Client: Which surface of the target does this minibinder cover? The target is small ribosomal subunit protein bS6 from Desulforamulus reducens.

Target sequence: MRNYEVMYIIKPEVEEEKVTALMEKFKSVVEEKGAEVTKLDKWGKRRLAYEINKIKEGIYVLMQFKAEPAASAELDRVMKINDDIVRHMIIREGE

Starting binder: DEKELKFELYSLMLAMTPENIPERMEELFNFLKEKFPDKLTEEEWEEEEEKVNKVYEETGGSIKAIIQAFYKIFRKLLKKQ

Here is the predicted structure of the unmutated complex.
Amino acid sequence: MRNYEVMYIIKPEVEEEKVTALMEKFKSVVEEKGAEVTKLDKWGKRRLAYEINKIKEGIYVLMQFKAEPAASAELDRVMKINDDIVRHMIIREGE
Amino acid sequence: DEKELKFELYSLMLAMTPENIPERMEELFNFLKEKFPDKLTEEEWEEEEEKVNKVYEETGGSIKAIIQAFYKIFRKLLKKQ
Repeated sequence: MRNYEVMYIIKPEVEEEKVTALMEKFKSVVEEKGAEVTKLDKWGKRRLAYEINKIKEGIYVLMQFKAEPAASAELDRVMKINDDIVRHMIIREGE
Repeated sequence: DEKELKFELYSLMLAMTPENIPERMEELFNFLKEKFPDKLTEEEWEEEEEKVNKVYEETGGSIKAIIQAFYKIFRKLLKKQ
């Protein structure tokens, strides 16, 4: 098992209730693949370093989890197809 | 603090696309040099830059690999505090 960290940006117009639902959805995605979620932290609405698709701000979320690579791969796939996710990146700790 | 440094770093990384890799790499190096100005010698900075440039070349521009390489430098710089 490896330590992973994902940072993702939700569209700024997404309501708090749906933000919470998205966070639970992505947590469940990795947990269903046997991951242990060690941190789930909503950093809040912040400006982007650069405008992305004409969006100037977004809701930042950090999740840390211990998993096999398959969980990281599935999370990446699910986030890519979600219309509410502006950007995401997954970092593998310990390298 | 480390959380705000991580936020700024990750925000730059999240802006990387296949079309802007060289520009974002330059900005990431400048960010690290600005935030950790006395942690490495000029020769050591050149060595770190060459390592990431090699990752860019060897992976054919893999954003995941480049981000991972910058994260490694960031972690090294934090340990030198």

Consultant: It covers a face of the target's beta sheet and the adjoining loops. The target's M7, I9, M89 and I91 form a hydrophobic patch, bordered by aromatic W43, Y50 and Y60 and charged E5, R46 and E93. Binder helix 1 lies across the sheet, helix 2 meets the target's Y50 loop, and helix 4 sits by the strand carrying I91. All the structures and outcomes we discuss are computed predictions about the interface, not measurements.

Client: With the starting design as the reference, what does L14T do? In binder helix 1, L14 nestles against the target's M7, I9, R87, H88 and M89.

Consultant: Predicted binding is reduced. Threonine keeps the backbone hydrogen bond to target R87 and still meets M7 and M89, but loses I9 and H88. It is probably too short to fill this site.

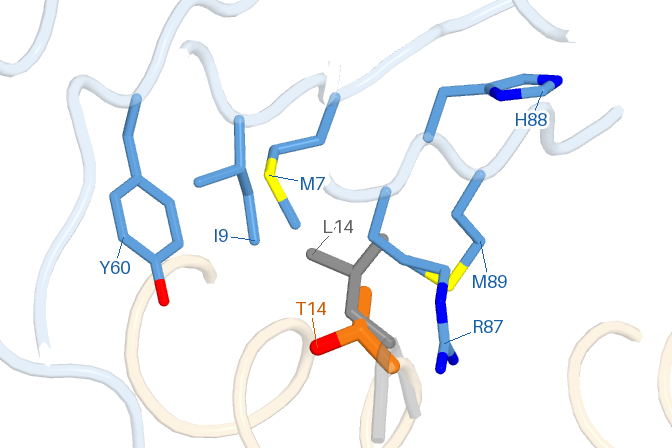
L14T beside target M7, I9, R87, H88 and M89, with the old side chain gray, the new one orange and target residues blue. Dashes in these pictures mark polar contacts in a single prediction; the text follows the consensus of the predictions, so the two can differ.

Client: S11, in the same helix, hydrogen bonds to target Y60. How does S11F fare?

Consultant: It ranks lower. The ring rests against target L48 and Y60, but nonpolar contact apparently does not make up for the lost hydrogen bond.

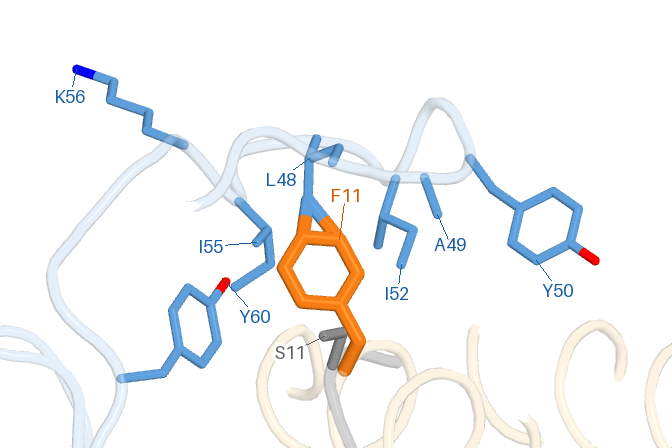
S11F with target L48, A49, Y50 and Y60.

Client: And K64L? In helix 4, K64 forms a salt bridge with target D76, near the target's positive K80.

Consultant: This mutant is a poorer predicted binder. Leucine only grazes target I90. Losing the salt bridge may cost more than relieving the repulsion gains.

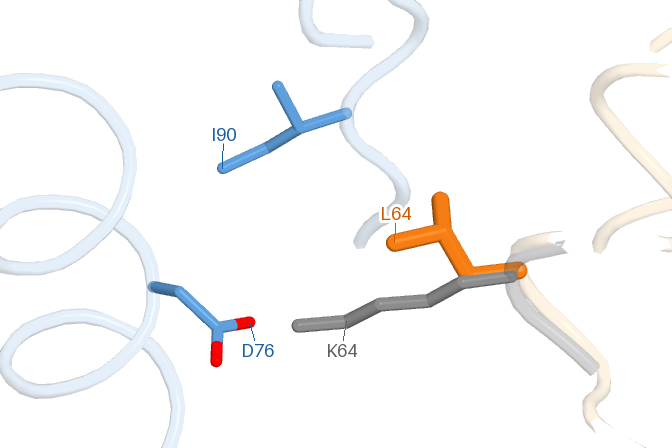
K64L with target D76 and I90.

Client: Further along helix 4, Q68 lies against target R92 and hydrogen bonds to its backbone, while Y71 contacts target I91 and hydrogen bonds to E93. What about Q68E+Y71K?

Consultant: It ranks far lower, despite new salt bridges from K71 to target E5 and E93, and from binder R75 to E93. E68 merely brushes target I91 and R92. Charge pairs seem a poor exchange for the backbone bond and aromatic packing, though I cannot separate the substitutions.

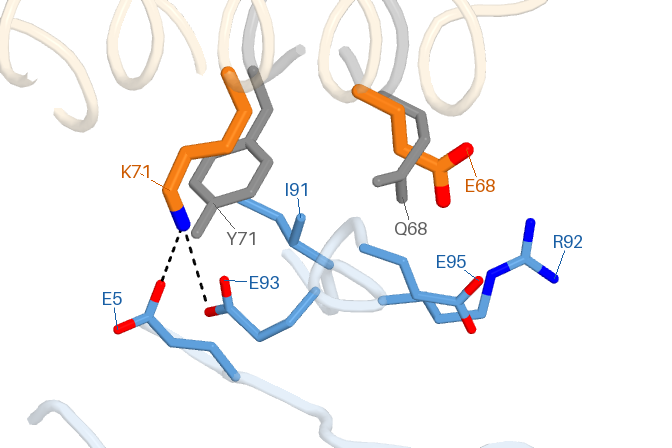
Q68E+Y71K with target E5, I91, R92 and E93.

Client: E27 in helix 2 leans on target Y50 and hydrogen bonds to it. What happens with E27A?

Consultant: That is expected to hurt. Alanine hardly reaches the tyrosine and cannot supply the bond, which likely loosens the hold on that loop.

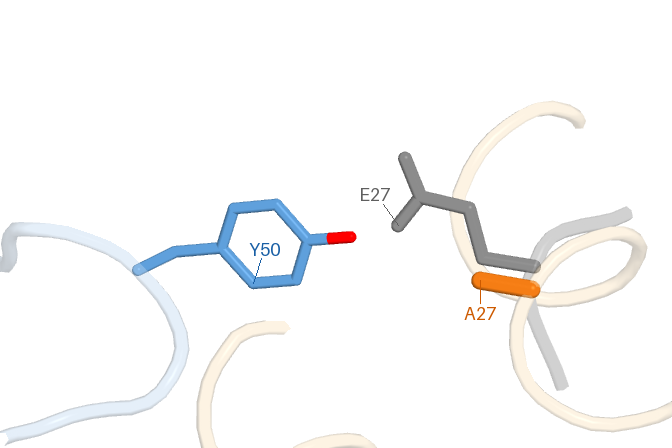
E27A with target Y50.

Client: In helix 1, K6 pairs with target E5 and touches W43. Binder Y10 hydrogen bonds to that E5 and contacts target M7, M89 and I91. How does K6E+Y10L compare?

Consultant: Predicted binding is greatly reduced. E6 puts a negative charge beside target E5, and L10 retains only M7 and M89. Although binder Y71 picks up a hydrogen bond to E5, repulsion and the missing tyrosine together probably outweigh it.

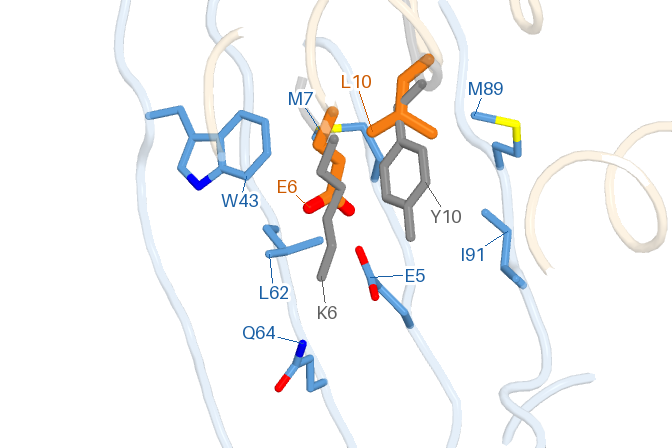
K6E+Y10L with target E5, M7, W43, M89 and I91.

Client: What of K6M+R24E? It changes that lysine beside target E5 and W43, along with helix 2's R24, which rests on target Y50.

Consultant: The pair ranks lower. M6 only skims its old partners, E24 has no lasting target contact, and binder E27 stops packing against Y50. Losses at either site could explain it.

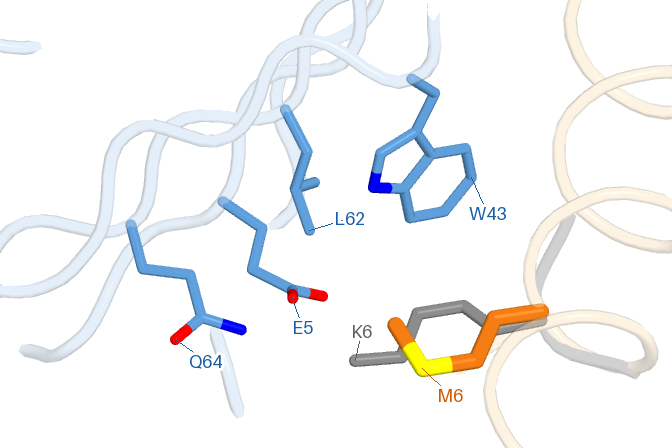
K6M with target E5 and W43.

Client: And E4D+Q68F? E4 in helix 1 forms a salt bridge with target R46, and binder Q68 holds the backbone of target R92.

Consultant: It is a much poorer predicted binder. D4 scarcely reaches R46, and F68 only brushes target I91, R92 and G94. The acid seems too short, and the ring cannot replace glutamine's hydrogen bond. Their separate costs are unknown.

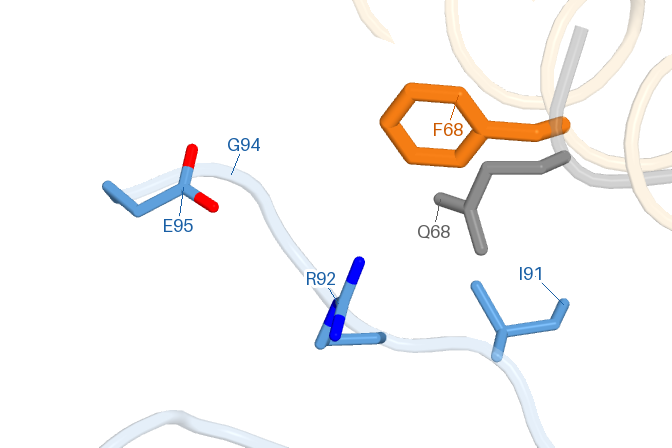
Q68F with target I91, R92 and G94.

Client: How about T17A+E27D? T17, in a binder loop, just grazes target R87, and binder E27 hydrogen bonds to target Y50.

Consultant: Predicted binding is improved, and this mutant becomes the reference. A17 still grazes R87, and D27 keeps both the bond and the packing with Y50, so their own contacts do not explain the gain. Binder R24 now also hydrogen bonds to Y50. The shorter acid may organize that cluster better, but neither substitution can be credited alone.

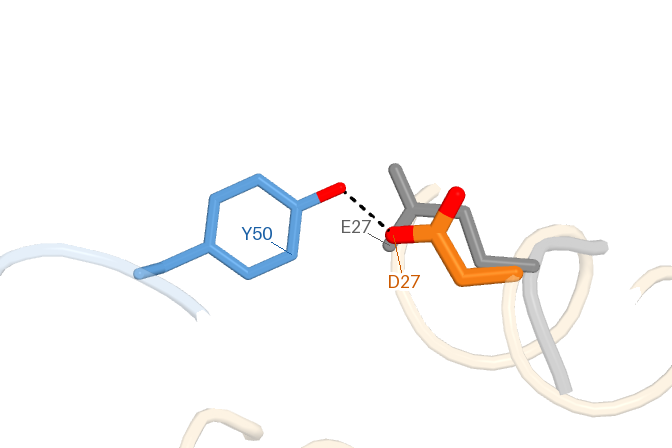
E27D with target Y50.

Client: F74 in helix 4 has no consistent contact with the target. What does F74Y do?

Consultant: Predicted binding is essentially unchanged, so the reference stays. Binder K6 gains contact with target W43, but the tyrosine does not engage the target, which probably explains the indifference.

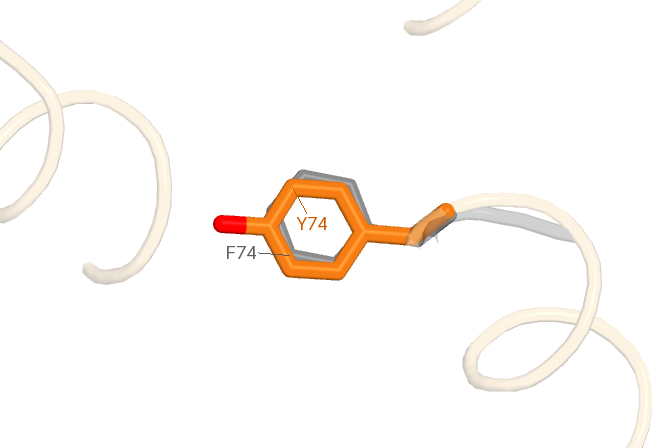
F74Y, with no target residue near enough to draw.

Client: What about L14G+R24E? L14 sits in the hydrophobic patch, and R24 has its packing and hydrogen bond with target Y50.

Consultant: It ranks far lower, and the binder shifts on the target. G14 keeps only its backbone bond to target R87, while binder E24, A15 and D27 all lose Y50. Two anchors seem to fail together, and glycine may also destabilize the helix.

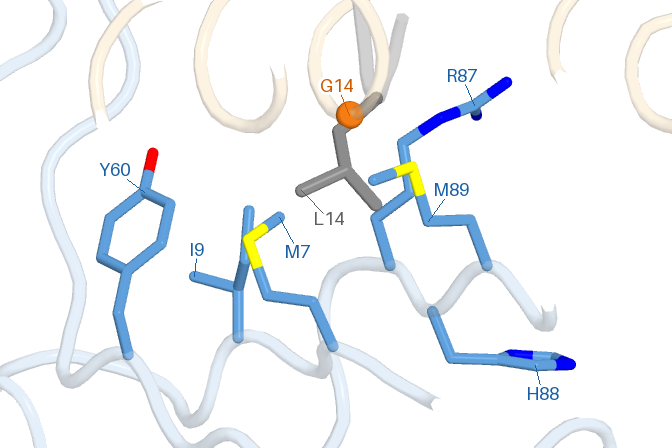
L14G with target M7, I9, R87, H88 and M89.

Client: K3 in helix 1 pairs with target D41 and lies against W43, and binder Q68 bonds to target R92. How does K3T+Q68D fare?

Consultant: Predicted binding is sharply reduced. T3 keeps W43 but loses the salt bridge, and D68 makes no sustained contact. Replacing Q68 again accompanies a large drop, suggesting that its bond matters, although a second substitution is present each time.

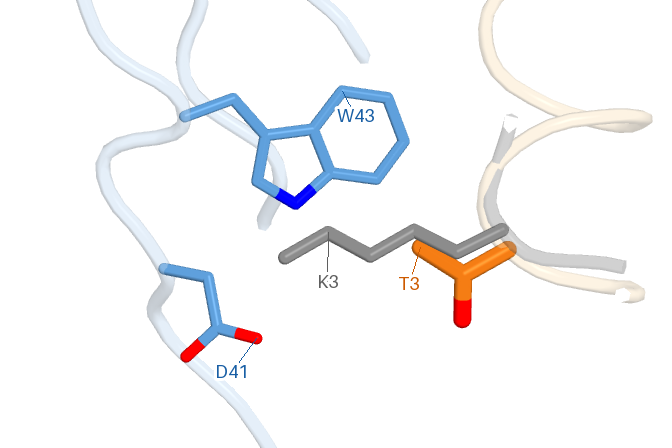
K3T with target D41 and W43.

Client: And E4P+L14F, changing the partner of target R46 and the leucine in the hydrophobic patch?

Consultant: That combination ranks lower. P4 loses R46, while F14 keeps leucine's contacts and adds target Y60. Binder D27 and Q68 lose packing against target Y50 and R92, respectively. The missing salt bridge, proline in a helix or the bulkier ring could be responsible.

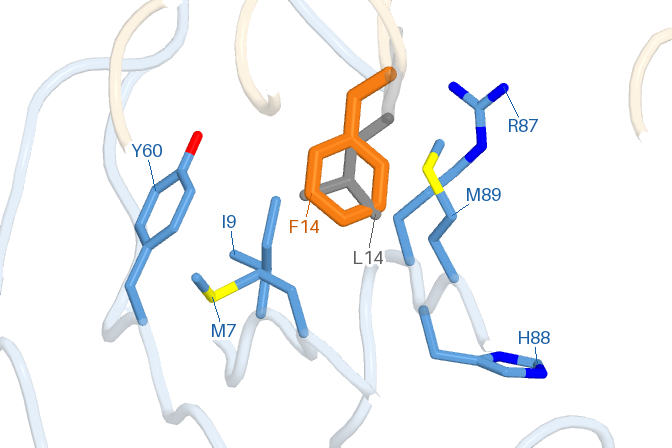
L14F with target M7, I9, Y60 and M89.

Client: What does R24F do alone, given arginine's packing and hydrogen bond with target Y50?

Consultant: It is expected to hurt considerably. F24 and binder L12 both touch Y50, but arginine's hydrogen bond disappears, as does packing by binder D27. This site seems to need a polar network more than another ring.

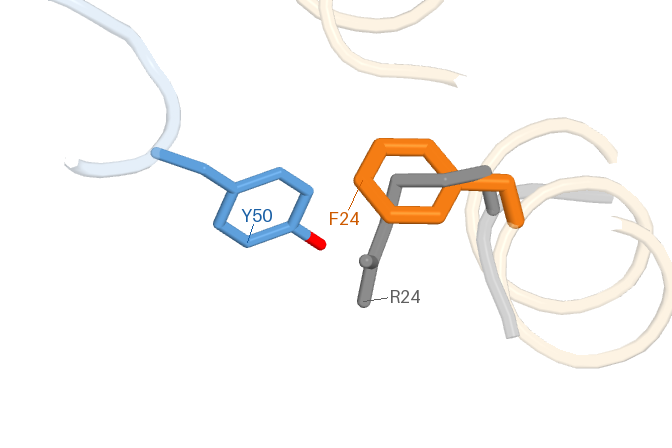
R24F with target Y50.

Client: Binder D27 also touches target Y50 and hydrogen bonds to it. What about D27N?

Consultant: Predicted binding is reduced. N27 keeps both interactions, but binder R24 loses its hydrogen bond to Y50. The negative charge may help position that arginine.

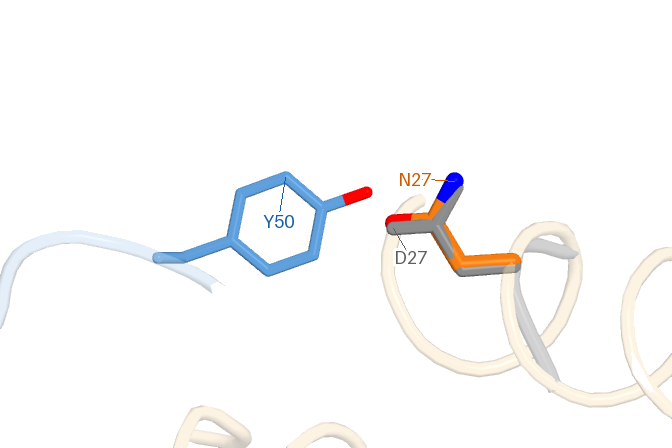
D27N with target Y50.

Client: In the current reference, S11 only brushes target A49 and Y60. How does S11N compare?

Consultant: It is a better predicted binder and becomes the reference. N11 hydrogen bonds to the backbone of target R47 and to Y60, and fits against L48, A49 and Y60. Its amide likely provides reach that serine lacks and bonds that phenylalanine cannot make.

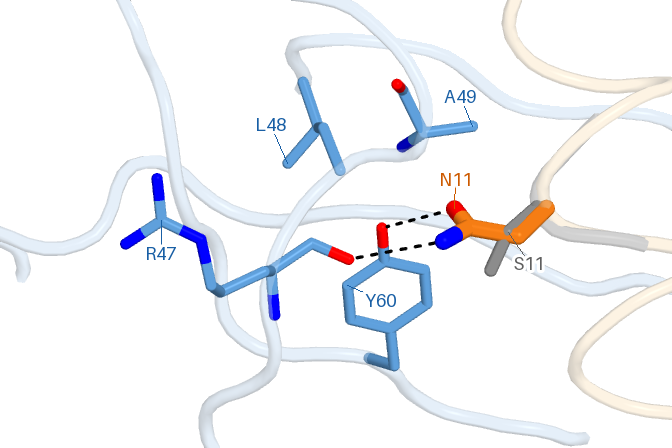
S11N with target R47, L48, A49 and Y60.

Client: And E2K+K76R? Neither E2 in helix 1 nor K76 in helix 4 holds a target contact.

Consultant: It ranks about level and is not kept. Binder K3 comes near the like-charged target R46, but both new side chains stay off the interface, presumably why little changes.

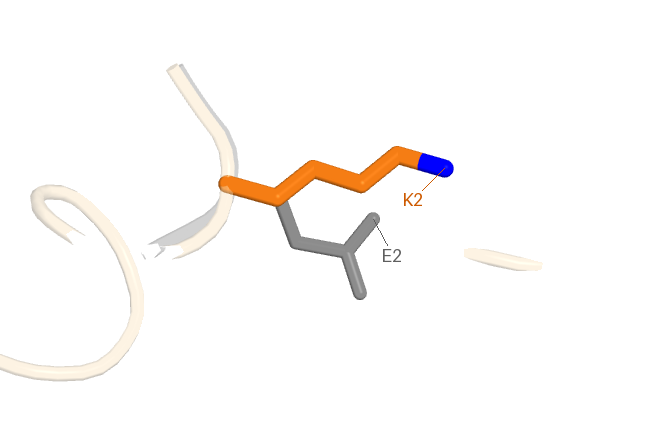
E2K, with no target residue near enough to draw.

Client: R75 in helix 4 also lacks a regular target partner. What does R75Q do?

Consultant: Predicted binding is about the same, and the reference stands. Binder K3 again approaches target R46, while Q75 finds no partner, so the charge at position 75 appears dispensable.

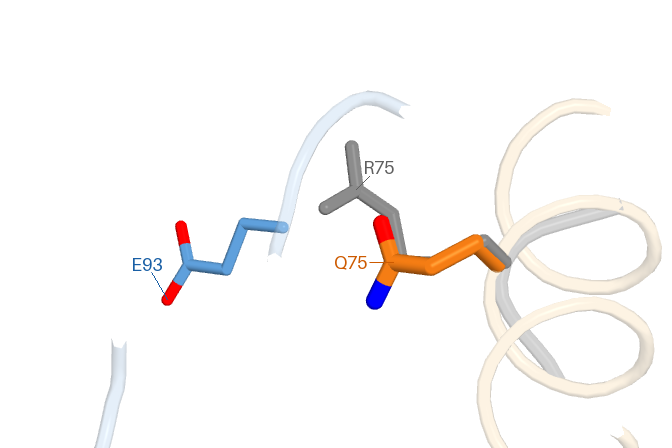
R75Q with target E93.

Client: Which design is best overall?

Consultant: The one carrying S11N+T17A+E27D. It ranks far higher than the start, and its interface is predicted with confidence.

Final binder: DEKELKFELYNLMLAMAPENIPERMEDLFNFLKEKFPDKLTEEEWEEEEEKVNKVYEETGGSIKAIIQAFYKIFRKLLKKQ

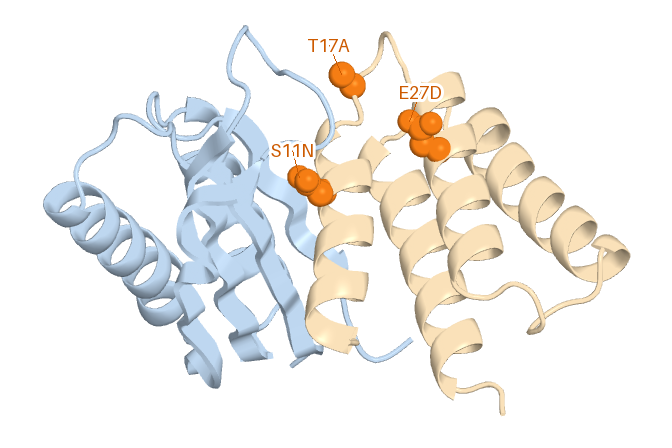
The final complex, with the target pale blue, the binder pale orange and side chains that differ from the start as orange spheres.

Client: What does this target want from a binder?

Consultant: The predictions favor leucine at binder position 14 and tyrosine at 10 over the hydrophobic patch, surrounded by well-placed polar groups. Those are asparagine at 11 for target R47 and Y60, and arginine at 24 with an acid at 27 for target Y50. Paired substitutions also point, less directly, to binder K3, E4, K6, Q68 and Y71, and the case for Y10 is similarly indirect. Binder F7, M13 and I67 add nonpolar contact but are untested. The predictions argue against shrinking L14, placing an acid beside target E5, removing the charge at 27, or trading hydrogen-bonding side chains for phenylalanine.